The target was a DUF3297 family protein from Sphingomonadaceae: MADKKPLPDRLSLDPRSPHFDNEVLQHGVGIRFNGKEKINVEEYCISEGWIRMAVGKSRDRHGNPMTIKMNGAVEPFYEGDEKGPGEDAEA

The starting binder was a nanobody, numbered sequentially along its chain: QVQLVESGGGLVQAGDSLRVSCAGSGFGLSMKVVGWFRQAPGKEREFVASIGLLSGTFYADSVRGRFTISRDNAESMMYLQMNSLKPEDTAVYYCAATSASYAEYYNPEDYDYWGQGTQVTVSS

Predicted structure:
């Protein structure tokens, strides 16, 4: 078993967010959304079924990236495991 | 002030493996996407691989299955493990990074910081 804690239900890259988790983010996390890997993800929530994505290089009046929320199936995974969600090489 | 320094390049034979490394001040969680590009003489710089914090891992088709990118955010390091090397992999390999929330991973113009490059030469 890896030393990494289980991926949380919700995770944000914003250090001011209550859903920011430095320990999890040290390991690199990928996101599959509706079966496709996504880039520019700023936050996800599995149980509510959404990701928040940066939509360009623009920032809002507080310096935060401009984002949109997209609803769908969210499958985060640790990049170092080399397996997608639901894959099992040994079971 | 972000500085990227590549290392680990060299001369190898076709079929060999080689690992190149990139040390970067500020790699931690401030660099949302990091990646490798390469440029052979007389050719344009091309995307090799990238890895993000929540942005997944991507590879150029020409290297998928042979190369593995990884990052160690705690040590501010990024690595490219290159297996089954071919003469066509001969190039200067560049480490690149961006703190921007939006980047097209294959597009060198979206990366803000670049290393000096390390030469990888694969002889047949």

All structures and effects described here came from computational prediction, and none was confirmed by experiment.

The first step made the binder replacements K32->R in CDR1, and S101->R and A103->V in CDR3. K32 and S101 had engaged target E42, while the A103 backbone bonded to target N40. The modelled interface improved, and this became the running best. Both arginines formed salt bridges with E42, and V103 kept the backbone bond. Added charge pairing may have helped, though no replacement was isolated.

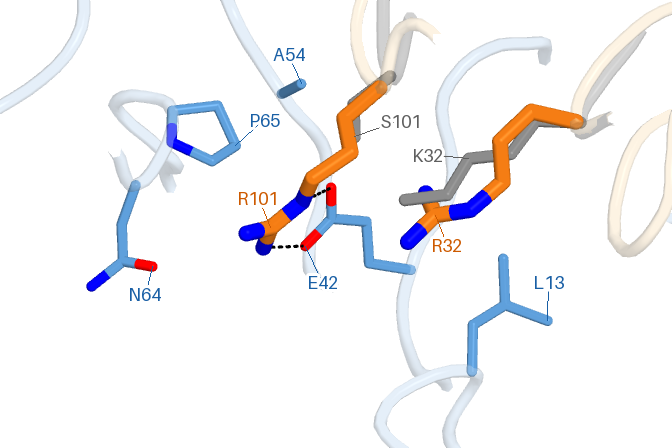
S101->R and K32->R near target L13, E42 and P65, with old side chains gray, new ones orange and target residues blue. Here and below, any dashes link polar atoms that lie close in one sampled model; the discussion ignores those that don't recur across predictions.

Next came S55->I and G56->K in CDR2. S55 lay against target I39, and the two backbones bonded to target V29 and K38, respectively. Predicted binding was far weaker. No reliable binding arrangement emerged, perhaps because this closely held stretch lacked room for larger side chains.

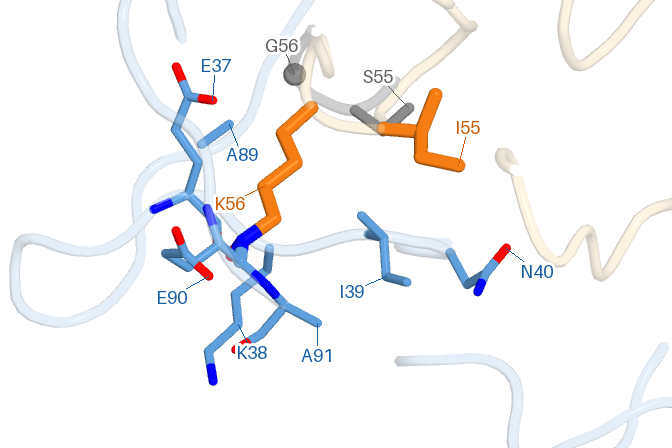
S55->I and G56->K beside target K38, I39 and N40.

The third step paired S55->V with Y105->V in CDR3, both at positions touching target I39. The modelled interaction got weaker. V55 still met I39 but lost its backbone bond to target V29, and V105 made no lasting contact. Either loss could have mattered.

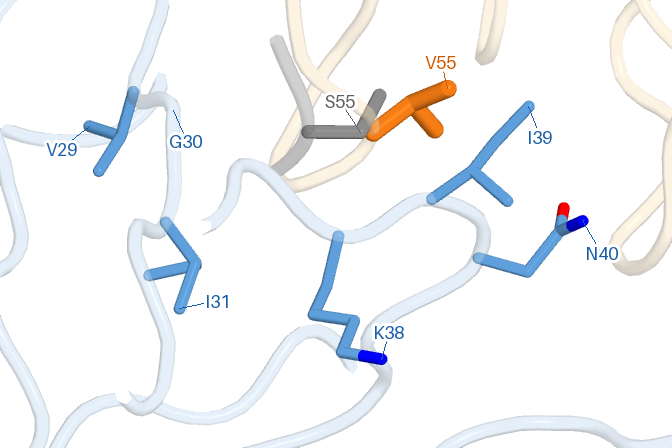
S55->V near target V29, I31 and I39.

L29->R and Y102->L followed. In CDR1, L29 rested on target helix residues N22, L25 and Q26, while Y102 in CDR3 covered target N40 and A54 through K57. The pair was predicted to destabilize the complex greatly. The binder could not be placed with confidence, possibly because both packing patches were disturbed.

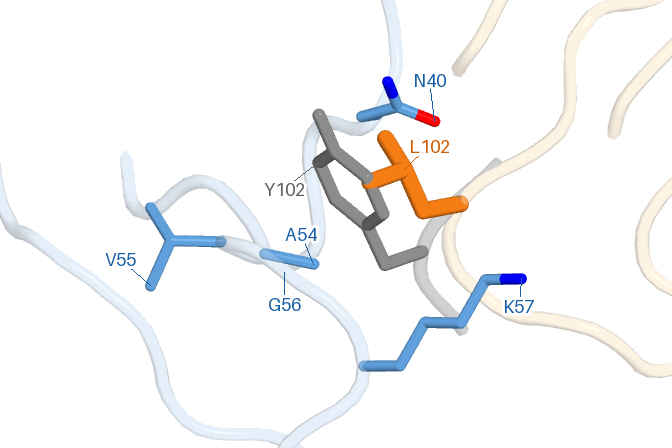
Y102->L beside target N40 and A54 through K57.

With S55->L and T57->N, the affected CDR2 residues had backbone bonds to target V29 and E37, respectively. The modelled interface deteriorated. L55 kept its bond and touched target I39 and N40, while N57 bonded to target E79 instead of E37. These contacts offered no clear explanation.

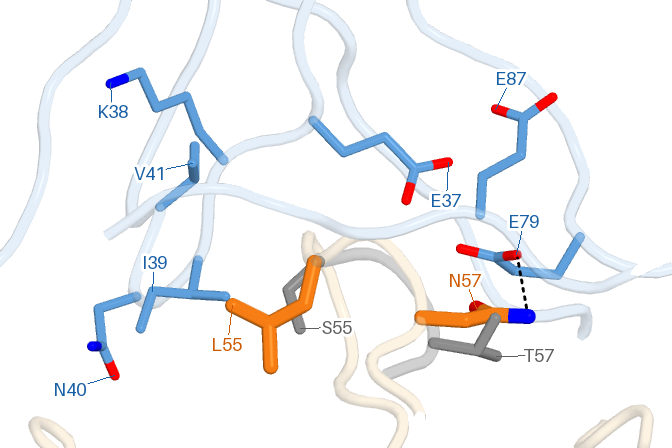
S55->L and T57->N near target E37, I39, N40 and E79.

The sixth step introduced T57->Y and R101->Y, where T57 bonded to target E37 and R101 paired with target E42. Predicted binding was stronger, and both joined the running best. Y57 kept its bond and reached target F77, E79 and E82. Y101 lay against target K57, R59 and P65 and bonded to that loop's backbone. Together, the rings' packing and hydrogen bonds apparently outweighed the lost salt bridge.

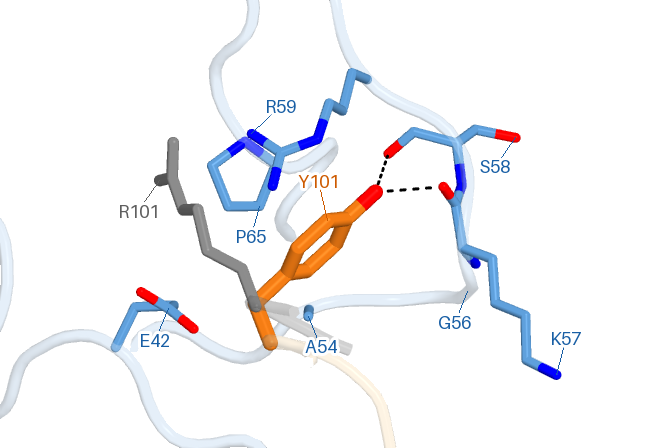
R101->Y among target E42, K57, R59 and P65.

Then came L29->I and F58->Y. L29 touched target L25 and Q26, and F58 in CDR2 covered target E37, K38 and I39. The modelled interaction got much weaker. I29 exchanged Q26 for target F20, while Y58 met target D88 instead of its old patch, which may have accommodated the added hydroxyl poorly.

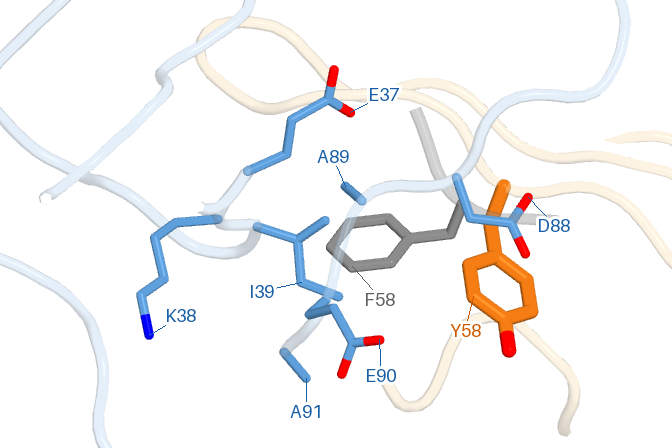
F58->Y with target E37, K38, I39 and D88.

L29->I was tried again with Y57->T, removing the ring that lay on target F77 and E82. Predicted binding was much weaker. I29 again shifted toward target F20, T57 only grazed the target, and binder F58 lost some packing. Isoleucine's branching near the backbone might have suited position 29 poorly, but it was never tested alone.

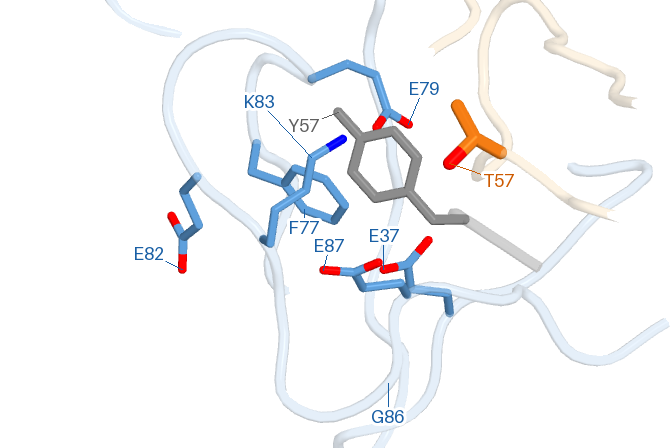
Y57->T near target E37, F77, E79 and E82.

The ninth step, F58->M with Y105->W, changed two aromatic residues resting on target I39. The modelled interface deteriorated sharply. W105 retained that contact, but M58 scarcely reached I39 and left target E37 and K38. A flexible chain may have been a poor substitute for a flat ring.

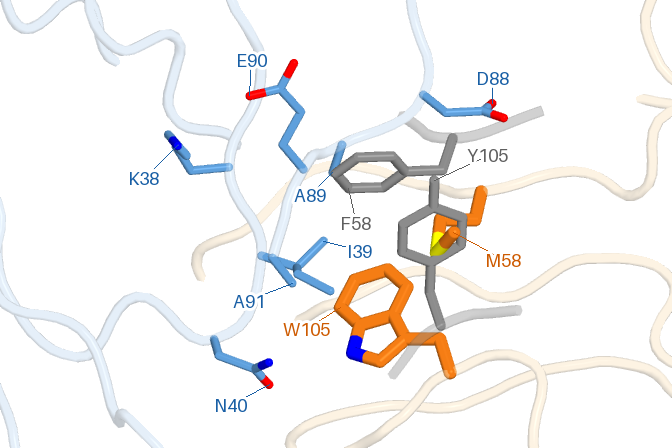
F58->M and Y105->W around target K38, I39 and N40.

Next, G52->F accompanied Y57->T in CDR2. G52 had only brushed target V29 and E79, whereas Y57 engaged target E37, F77, E79 and E82. The pair was predicted to stabilize the complex and entered the running best. F52 settled against target I39 and N40, T57 touched E79, and binder L53 gained target L25 and V29. Since Y57->T had also appeared in a much poorer variant, space filled by phenylalanine seemed the likelier explanation, though unproven.

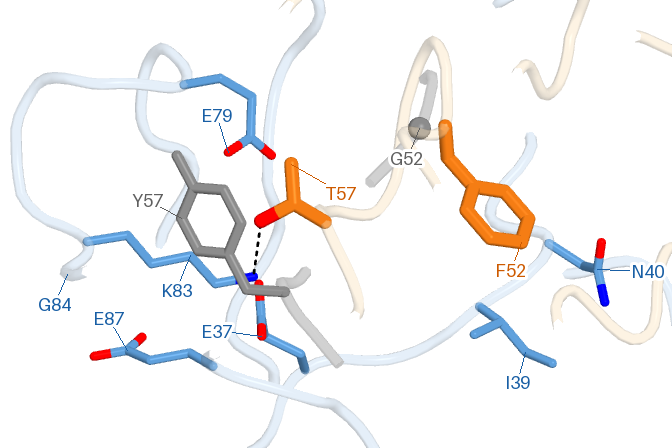
Y57->T and G52->F near target I39, N40 and E79.

The eleventh step combined R32->S, L53->N and S55->V. R32 paired with target E42, L53 covered target L13 and L25, and S55 bonded to the target backbone at V29, I31, N40 and V41. Predicted binding was far weaker. The binder's position became uncertain, plausibly because charge, hydrophobic surface and a hydroxyl disappeared together.

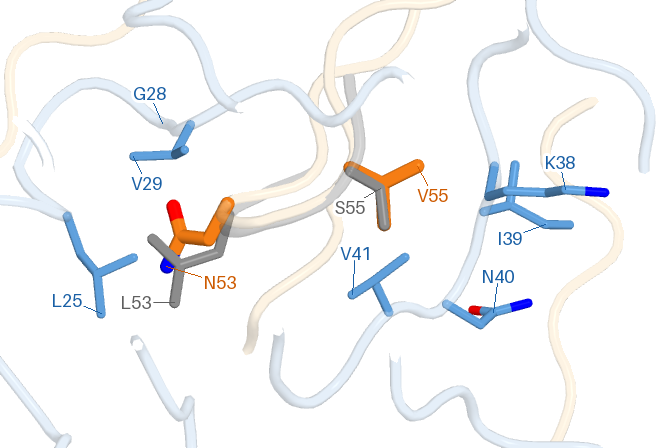
S55->V and L53->N, overlaid on the earlier pose, near target L25, V29 and N40.

R32->G and Y101->S then shortened residues touching target L13 and E42, and target R59 and P65, respectively. The modelled interaction got much weaker, leaving no dependable structure. Serine had served at 101 in the starting design, which cast suspicion on the loss of R32 without isolating it.

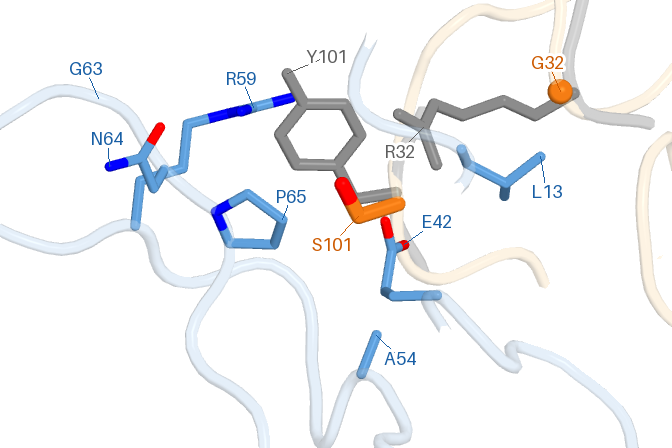
Y101->S and R32->G near target L13, E42, R59 and P65.

S55->Q and Y105->D revisited two neighbours of target I39. The modelled interface deteriorated badly. The binder shifted, Q55 bonded to target E79, and D105 hardly met I39. Glutamine probably could not fit serine's niche, and aspartate offered little to a hydrophobic side chain.

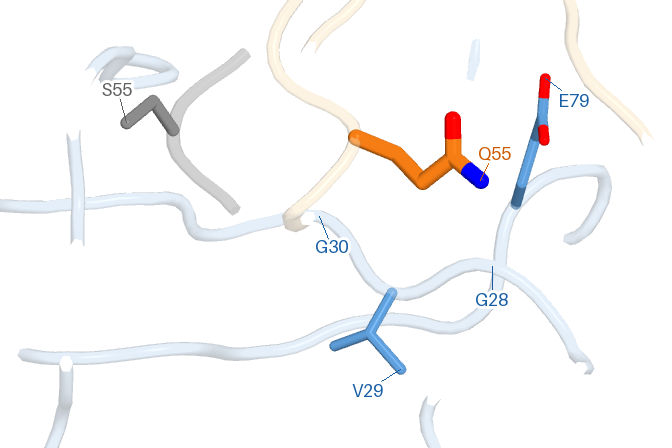
S55->Q near target G28, V29 and E79, with the old binder overlaid on the new pose.

The fourteenth step made G56->S and D110->N. G56 only skimmed the target, while D110 in CDR3 formed a salt bridge with target K57. This was predicted to destabilize the complex severely. S56 gained bonds to target I31 and K38, but neutral N110 had no stable partner. Losing the charge pair, or glycine's flexibility, may have outweighed those gains.

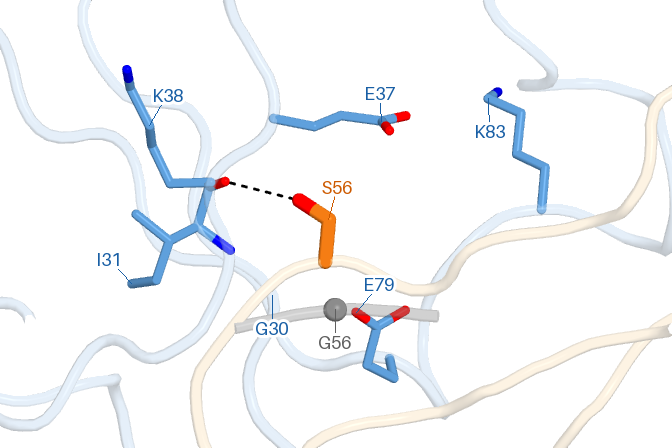
G56->S beside target I31, E37 and K38.

F52->A and L54->F moved a ring along CDR2. F52 covered target I39 and N40, and L54 nestled among target L13, V29, I31, V41 and Y44. Predicted binding was much weaker. A52 lost N40, and although F54 touched more residues, neighbouring backbone bonds to V29 and I31 vanished. The larger ring may have wedged the chains apart.

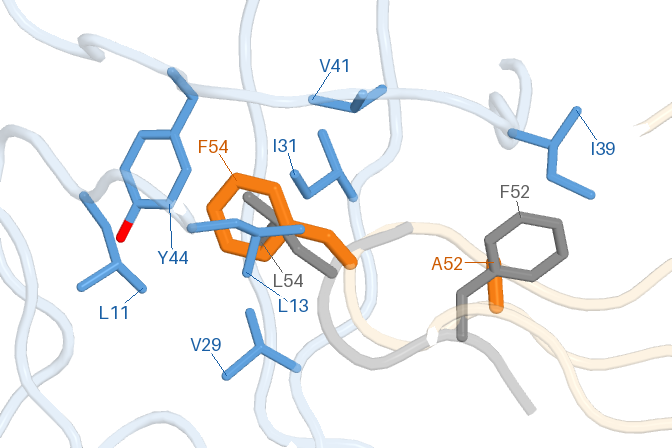
L54->F and F52->A among target L13, V29, I31, I39 and Y44.

In the next step, T57->H and Y102->L altered the residues lying on target E79 and on target N40 and A54 through K57. The modelled interaction got far weaker. H57 kept E79 and added a backbone bond to target A89, but L102 retained only target G56. Leucine seemed unable to span the surface that tyrosine had covered.

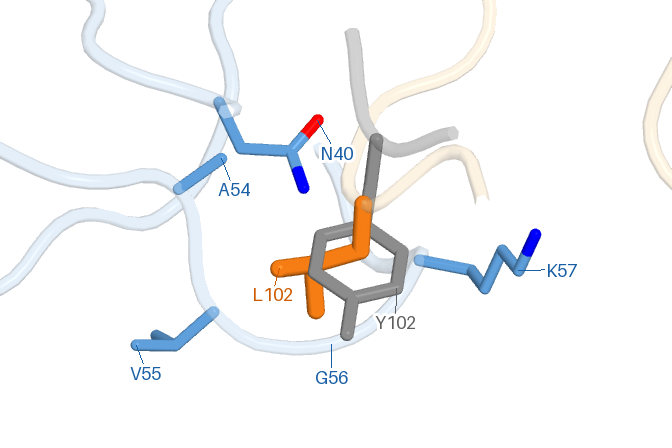
Y102->L against target N40, A54, V55, G56 and K57.

F52->V and L53->T reduced the side chains covering target I39 and N40, and target L13 and L25. The modelled interface deteriorated greatly. No trustworthy placement remained to inspect, but shorter, beta-branched residues could have cost both hydrophobic coverage and loop shape.

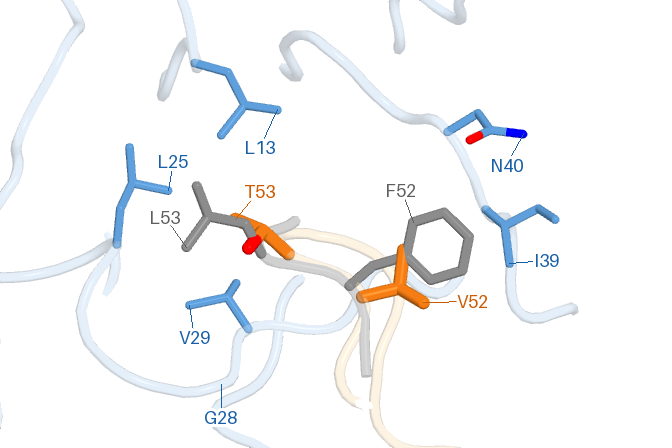
L53->T and F52->V near target L13, L25, I39 and N40.

Another step brought L29->P, S55->T and Y59->W. L29 touched target F20, N22 and L25, S55 bonded to the target backbone, and Y59 in CDR2 had no consistent partner. Predicted binding was far weaker. P29 lost its patch, T55 kept its bonds except to target N40, and W59 merely grazed target A89. Proline's short reach and rigidity offered one plausible cause.

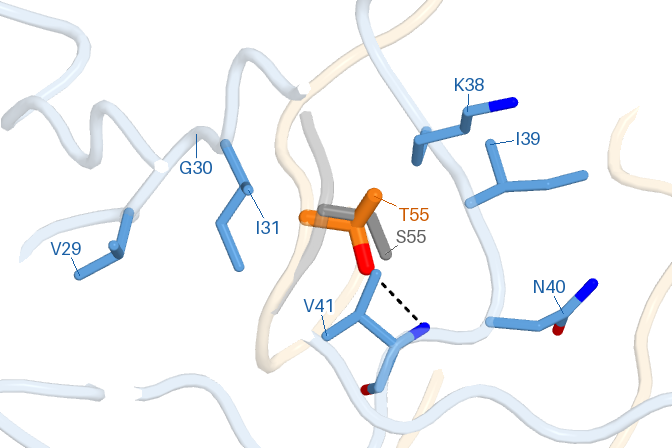
S55->T beside target V29, I31, N40 and V41.

L53->S and T57->D changed the residues touching target L13 and L25, and target E79. They were predicted to destabilize the complex greatly. S53 kept its backbone bond but lost its packing, while D57 placed a negative charge near E79. Lost hydrophobic contact and repulsion probably both contributed.

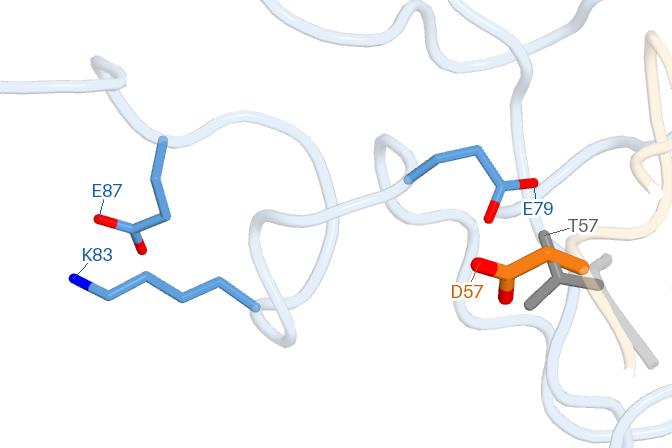
T57->D near target E79, K83 and E87.

The overall best came from the tenth step, with far stronger predicted binding than the start. It carried K32->R, G52->F, S101->Y and A103->V, with position 57 back at threonine.

Its sequence was: QVQLVESGGGLVQAGDSLRVSCAGSGFGLSMRVVGWFRQAPGKEREFVASIFLLSGTFYADSVRGRFTISRDNAESMMYLQMNSLKPEDTAVYYCAATSAYYVEYYNPEDYDYWGQGTQVTVSS

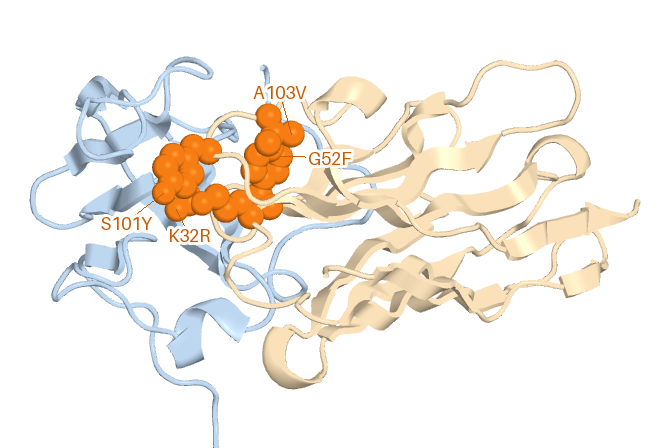
The final complex, with the target pale blue, the binder pale orange and side chains changed from the start as orange spheres.

The predictions favored a binder whose CDR2 combined backbone pairing with closely fitted hydrophobic packing. Leucines at 53 and 54 covered the target patch around L13, L25 and V29, while a small serine at 55 bonded to the target backbone. Aromatic F52, F58 and Y105 surrounded target I39, and binder L29 met the target helix. In CDR3, tyrosines at 101 and 102 covered the target region from A54 to P65. Binder R32 and D110 complemented the charges of target E42 and K57.

Because replacements always came in groups, the lessons for single positions remained inferences. The predictions disfavored designs that enlarged positions 54 to 56, replaced L29, made 53 polar, stripped the rings around target I39 or at binder 102, removed the charge at 32 or 110, or put an acid beside target E79.